A lysine sits in the middle of this binding site, on a helix of the HTH OST-type domain of dog Tudor domain-containing protein 7. In the starting antibody Fv, it lay between two glutamates, one from each chain.

Target sequence: KMDEVQNRIKEILNKHNNGIWISKLPHFYKELYKEELNQGILQQFEHWPHICTVEKPGSGGQDLLLYPAK

Starting design: VH: EVQLVESGGGLVKPGGSLRLSCAASGFTLSYYIIHWVRQTPEKRLEWVATIVEFNDLTYFPDSVKGRFTISRDNAKNSLYLQMNSLRAEDTAVYYCAREDLVDDGSNYFVLDVWGQGTTVTVSS VL: DIVMTQTPLSLSVTPGQPASISCKSSQRLQLFPGDNSLNWYLQKPGQSPQLLIYYISNRFSGVPDRFSGSGSGTDFTLKISRVEAEDVGVYYCMQESNHLLTFGGGTKVEIK

A model of the two together, with the target as the first chain:
């Protein structure tokens, strides 16, 4: 089940090469898979280097941008 | 049916405090980005606060930063705007508004649901 | 911070005639799909603001086709091809950048 969530996140990010704010990712997830993303997942992205690259832009406050993994 | 209802407005003296409520029905408020937007007597719309679902991060413009805070009560499906050190220029109708993707297969975000507003008057 | 400047501040329009509202940003908008890019709202008398146009030119559900949006870079326009009595109110452009939302100053549309 965690593998499924990670693969879904990877699919979303591959469609958004310019990045997605973490705070907006759940909306894309719900639209595409018709399931709510577990809120606890939002804290895990820094631990998933094979799925996403996490960036803290200087102008985005404390929110984080997610990009596809390299 | 999706709704937002604001409450808690009233008359308050400069330097006073007031807490506004935004109650959601028809959806789970904590899954959405919620904004507070106020409309001044001159009919200007001004953004004043945002809470996002990621780490409950909050954002404020400089005009209210340090004076306003947001909190959320998930059990009541409600959001609160605490306003302190109020000034005459804070007089406005306060709306809460939900941000979501347009439900037509697009990838564009909008403020799709607005409450009816609650009036705050700051006057001696 | 980005400043959104609307002109004119007010319009008085004969019913059935066109109206045009300009919105100019202080700097080029990024227009990320994951932001509130360039949206237009209408607040009719006694009502809450309502969405008209999203992402420059897309009409929201239920919005009549007499409303159209256009623009790029720093210059954006809302047009009403034939103004009707129900179109009176204040029109606002809005954008989001880095979680900061800014609205234009508003354009009041009246029937003369």
């Amino acid at each position: 089940k965690m593998d499924e969530v990670q693969n879904r996140i990877k699919e979303i990010l591959n469609k958004h090469n310019n990045g997605i704010w973490i705070s907006k990712l759940p909306h894309f997830y719900k639209e595409l898979y018709k399931e709510e993303l577990n809120q606890g997942i939002l804290q895990q992205f820094e631990h998933w280097p094979h799925i996403c690259t996490v960036e803290k832009p200087g102008s985005g406050g404390q929110d984080l941008l997610l990009y596809p993994a390299k | 049916e999706v709704q937002l209802v604001e409450s808690g407005g009233g008359l308050v003296k400069p330097g006073g405090s007031l807490r506004l409520s935004c109650a959601a029905s028809g959806f789970t408020l904590s899954y959405y980005i919620i904004h507070w937007v106020r409309q001044t007597p001159e009919k200007r719309l001004e953004w004043v606060a945002t809470i996002v679902e990621f780490n409950d991060l909050t954002y404020f413009p400089d005009s209210v930063k340090g004076r306003f805070t947001i909190s959320r009560d998930n059990a009541k499906n409600s959001l609160y705007l605490q306003m302190n050190s109020l000034r005459a220029e804070d007089t406005a109708v306060y709306y809460c508004a939900r941000e979501d993707l347009v439900d037509d297969g697009s990838n564009y975000f909008v403020l799709d649901v607005w409450g009816q507003g609650t009036t705050v008057t700051v006057s001696s | 911070d980005i400043v959104m400047t609307q002109t004119p501040l007010s319009l008085s329009v004969t019913p059935g005639q066109p109206a045009s509202i300009s919105c100019k940003s202080s700097q080029r908008l990024q227009l990320f799909p994951g932001d509130n890019s360039l949206n237009w709202y209408l607040q009719k008398p006694g009502q809450s603001p309502q969405l008209l146009i999203y992402y420059i030119s897309n009409r929201f559900s239920g919005v009549p086709d007499r409303f159209s949006g256009s623009g790029s870079g720093t210059d954006f326009t809302l047009k009403i091809s034939r103004v009707e009595a129900e179109d009176v109110g204040v029109y606002y452009c809005m954008q989001e950048s880095n979680h900061l939302l800014t609205f234009g100053g508003g354009t009041k549309v009246e029937i003369k």

All structures and changes in binding described here were computed, not measured. Antibody residues carry a VH or VL prefix and target residues have none. Numbering runs sequentially along each chain.

## VH Y32D and VH D103G

VH Y32, in CDR-H1, rested against H27 and hydrogen-bonded to K30, while VH D103, in CDR-H3, sat near E31. Modelled with the target, the variant carrying both replacements appeared to be a far stronger binder. It became the template, the best design so far and the base for further replacements.

Both new residues only grazed the target, while VH Y31 and VH F54 gained contact with P26. Removing a negative charge beside E31 plausibly relieved repulsion, though neither replacement was tested alone.

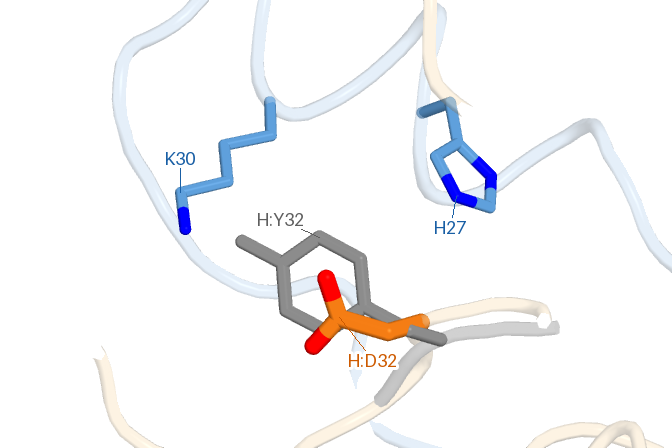
VH Y32D beside H27 and K30, with the old side chain gray, the new one orange and target residues blue. Only one of the repeated predictions is pictured each time, with dashes for its possible hydrogen bonds; the text counts only contacts that most of the models share.

## VH I33T and VH N107I

VH I33 lay against K24 and H27, and VH N107, in CDR-H3, against H16 and F28. The binder with both replacements was predicted to underperform the template by a wide margin.

The threonine kept only a faint contact with H27, and the new isoleucine touched H16 but not F28. Thinner packing along the K24 helix may explain the drop.

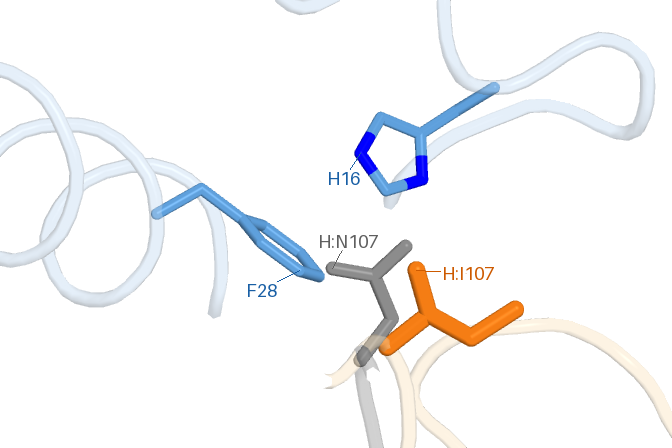
VH N107I with H16 and F28.

## VH I33S and VL N98T

This variant paired another replacement of VH I33, the neighbor of K24 and H27, with one at VL N98, which brushed W21 and S59 from CDR-L3. In silico, affinity declined sharply relative to the template.

VL T98 settled against W21 and hydrogen-bonded to the S59 backbone, but VH S33 hardly reached its partners. The loss of a hydrophobic side chain there probably outweighed any gain.

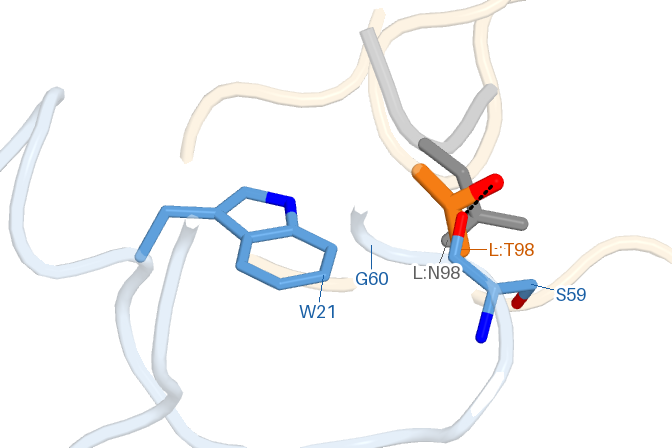
VL N98T with W21, S59 and G60.

## VH N55T and VH L57Q

In CDR-H2, VH N55 touched I22, S23 and L42 and hydrogen-bonded to D63, while VH L57 lay along Q62 and D63. The prediction, with some doubt, was that this variant would bind less avidly than the template.

The threonine made only glancing contacts, and the glutamine kept Q62 but lost D63. Looser packing at either position could be responsible.

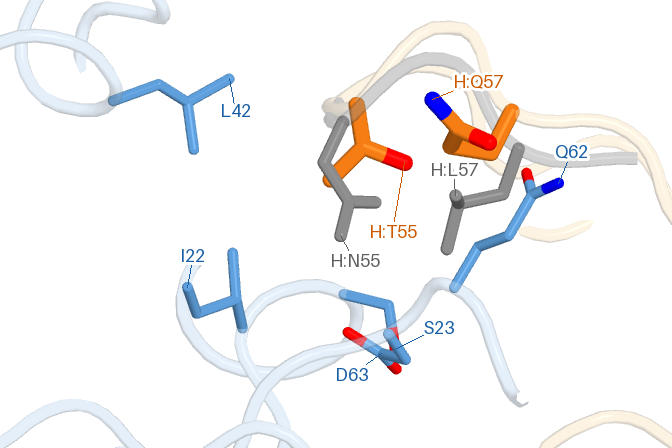
VH N55T and VH L57Q with I22, S23, L42, Q62 and D63.

## VL G34A

VL G34, in CDR-L1, hydrogen-bonded to K24 through its backbone. With alanine there, computed binding came out slightly stronger, and this variant became the template.

The alanine gave up that bond and lightly touched G19, I20 and W21, while VH N107 gained a hydrogen bond to H16. Alanine is less flexible than glycine, so it may have steadied the loop while adding little bulk.

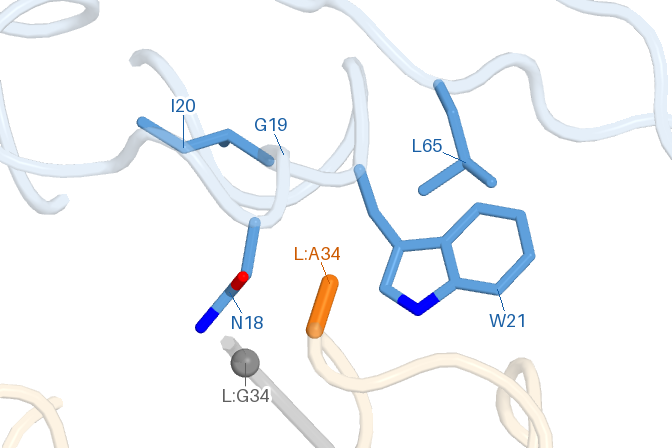
VL G34A with N18, G19, I20, W21 and L65, the old binder overlaid on the new pose.

## VH F109Y and VL A34V

VH F109, in CDR-H3, pressed against K24, H27 and F28, and VL A34 skimmed G19, I20 and W21. The calculations indicated that replacing both strongly disfavored complex formation.

No reliable pose emerged, so contacts cannot explain the result. The added hydroxyl or the branched valine might have crowded the interface.

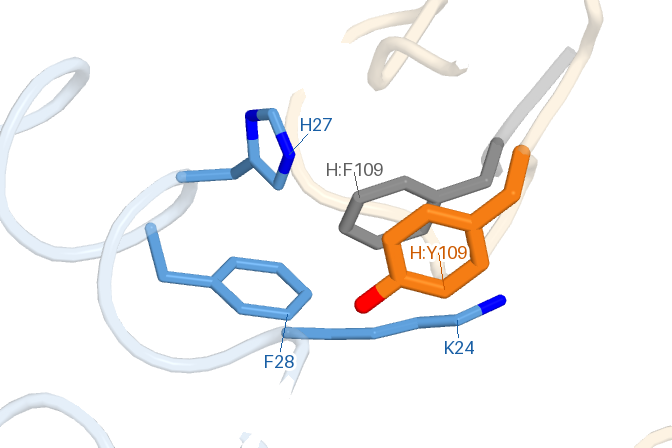
VH F109Y with K24, H27 and F28.

## VH N107L

In the template, VH N107 touched H16 and F28 and hydrogen-bonded to the histidine. The leucine variant seemed a slightly weaker binder in the modelled complex.

Leucine kept both neighbors, but its side chain cannot form a hydrogen bond. That suggests a modest benefit from a polar group facing H16.

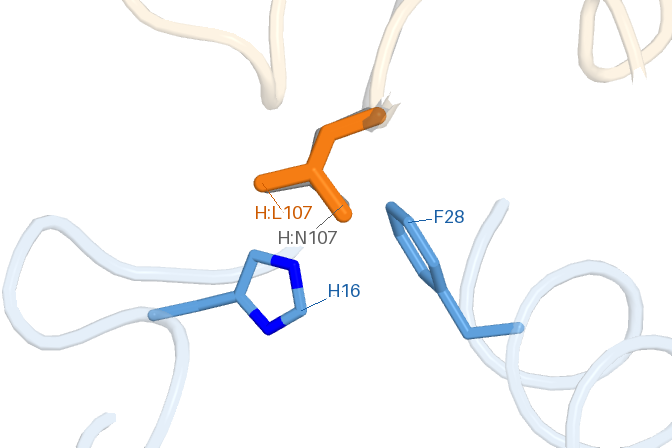
VH N107L with H16 and F28.

## VH I33H and VL E96L

Both original residues met K24: VH I33 leaned on it and on H27, and VL E96, in CDR-L3, formed a salt bridge with it. The variant was predicted to fall far short of the template.

The histidine touched K24 and hydrogen-bonded to S23 but lost H27, and the leucine scarcely reached the lysine. Depriving K24 of a counter-charge was probably costly, although the histidine may share the blame.

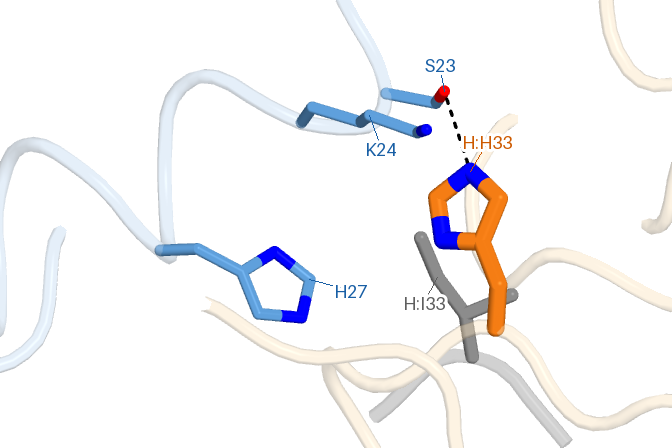
VH I33H with S23, K24 and H27.

## VH V52S and VL E96F

VH V52, in CDR-H2, rested on S23, while VL E96 paired with the charge of K24. With both replaced, calculated affinity declined relative to the template.

The serine only grazed S23, and the phenylalanine found no stable contact with the target. The missing salt bridge was again a likely cause.

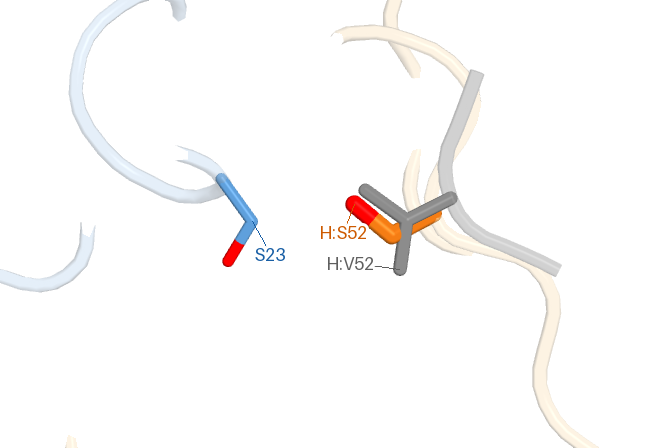
VH V52S with S23, in the double variant.

## VH V52S

Here the valine against S23 was replaced on its own. This variant was expected to bind about as well as the template, which was kept.

Contact with S23 faded as before, though VH I33 now touched it. Since serine alone was tolerated, the previous decline points to VL E96F.

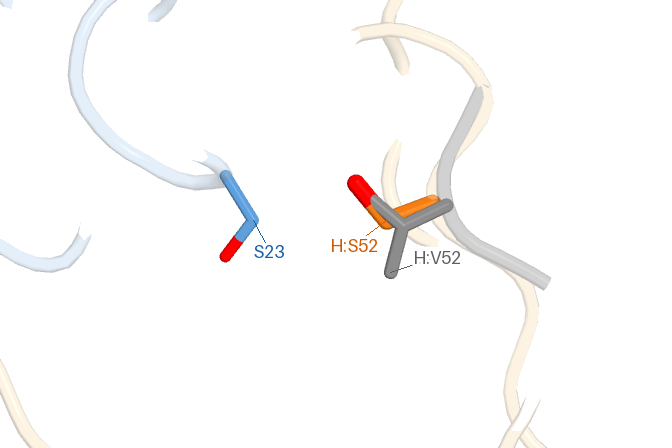
VH V52S with S23, in the single variant.

## VH N55R

Arginine took the place of the asparagine that touched I22, S23 and L42 and bonded to D63. Predicted binding came out about equal, and the template was unchanged.

The arginine traded those contacts for L64, while VH Y31 gained hydrogen bonds to the backbones of L37 and N38. The asparagine's contacts were apparently dispensable, or offset by the new ones.

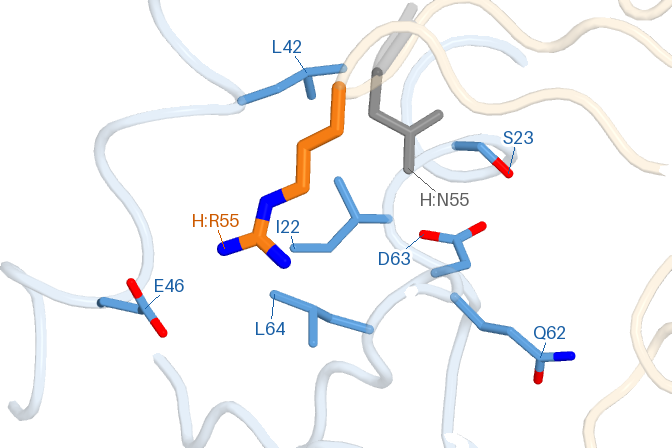
VH N55R with I22, S23, L42, E46, Q62, D63 and L64.

## VH D32S and VL A34T

Both original residues made light contacts, VH D32 with H27 and VL A34 with G19, I20 and W21. According to the calculations, the pair of replacements disfavored complex formation.

The serine still only brushed H27. The threonine engaged G19 and L65 and made a backbone hydrogen bond to W21, yet VH F54 lost P26 and L37. A branched residue may have shifted the fit, but VH N55R lost those same contacts at no predicted cost, so the cause is unclear.

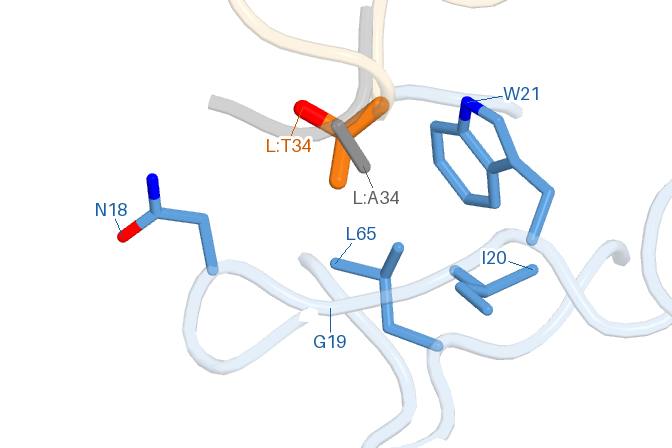
VL A34T with N18, G19, I20, W21 and L65.

## VH D104P and VL D35R

VH D104, in CDR-H3, had no lasting target contact, while VL D35, in CDR-L1, touched and hydrogen-bonded to W21. In silico, affinity improved slightly, and both replacements entered the template.

The arginine lay against G19, W21 and L65, hydrogen-bonding to the N18 backbone and, through its own backbone, to W21. The proline grazed E31. The gain could reflect arginine's longer reach, less negative charge near E31, or both.

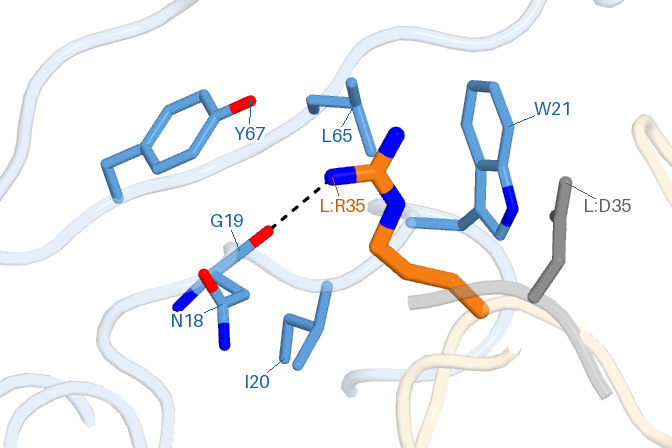
VL D35R with N18, G19, I20, W21, L65 and Y67.

## VH F109L and VL N98H

VH F109 covered K24, H27 and F28, and VL N98 now touched G60. In the model, this variant looked likely to bind about as well as the template, and it was not carried forward.

Leucine kept the phenylalanine's partners, and histidine added W21 and a hydrogen bond to S59. However, VH I33 lost K24 and H27, so gains and losses may have cancelled.

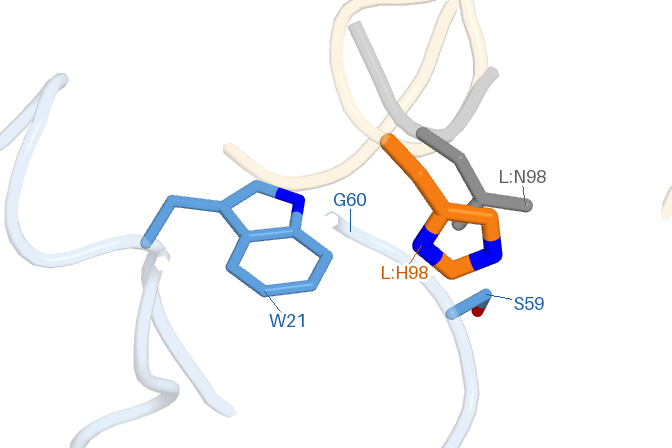
VL N98H with W21, S59 and G60.

## VL P33F

VL P33, in CDR-L1, made only slight contact with H16 and G19. With phenylalanine there, predicted binding came out weaker than for the template.

The ring reached N18, but VL A34 lost F28, and VL R35 lost G19 and its backbone bond to W21. Proline probably held the loop in a shape that positioned those neighbors.

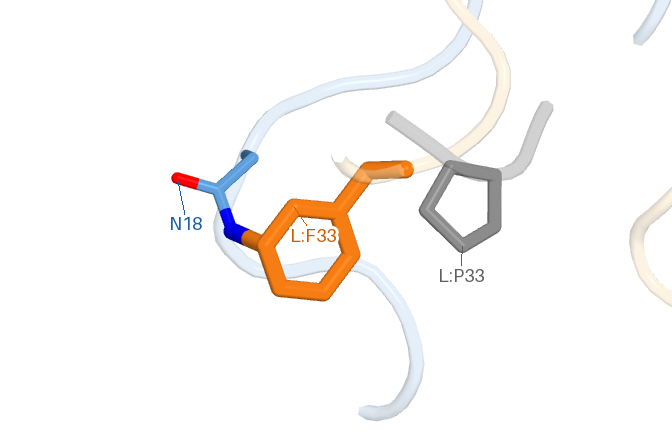
VL P33F with N18.

## What the target wants

The best design overall carried VH Y32D, VH D103G, VH D104P, VL G34A and VL D35R, and was predicted to bind far better than the start.

Final design: VH: EVQLVESGGGLVKPGGSLRLSCAASGFTLSYDIIHWVRQTPEKRLEWVATIVEFNDLTYFPDSVKGRFTISRDNAKNSLYLQMNSLRAEDTAVYYCAREDLVGPGSNYFVLDVWGQGTTVTVSS VL: DIVMTQTPLSLSVTPGQPASISCKSSQRLQLFPARNSLNWYLQKPGQSPQLLIYYISNRFSGVPDRFSGSGSGTDFTLKISRVEAEDVGVYYCMQESNHLLTFGGGTKVEIK

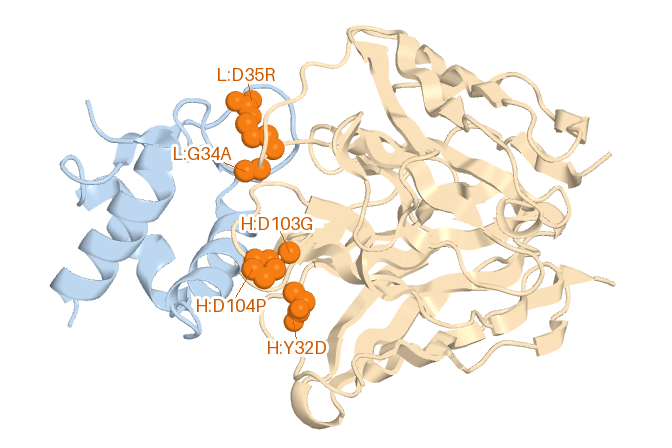
The final complex, with the target pale blue, the binder pale orange and side chains that differ from the start as orange spheres.

The predictions favor flanking K24 with two acidic residues, VH E99 and VL E96, and covering its helix with hydrophobic ones: VH I33, VH L101 and VH F109, where leucine may also serve. VH F54 covers the nearby patch around I22, P26 and L42. The roles of VH E99, VH L101 and VH F54 rest on modelled contacts alone, since none was replaced.

Around this core, the predictions favor proline, alanine and arginine at VL 33 to 35, facing the W21 loop, and a hydrogen-bonding side chain at VH 107. They also lean toward uncharged CDR-H3 residues near E31. There is some freedom in CDR-H2, where VH V52S and VH N55R were each tolerated.

The predictions argue against hydrophobic replacements of VL E96 and a bulky ring at VL 33. Polar residues at VH 33 and branched ones at VL 34 also look best avoided, though they were only tested alongside other replacements.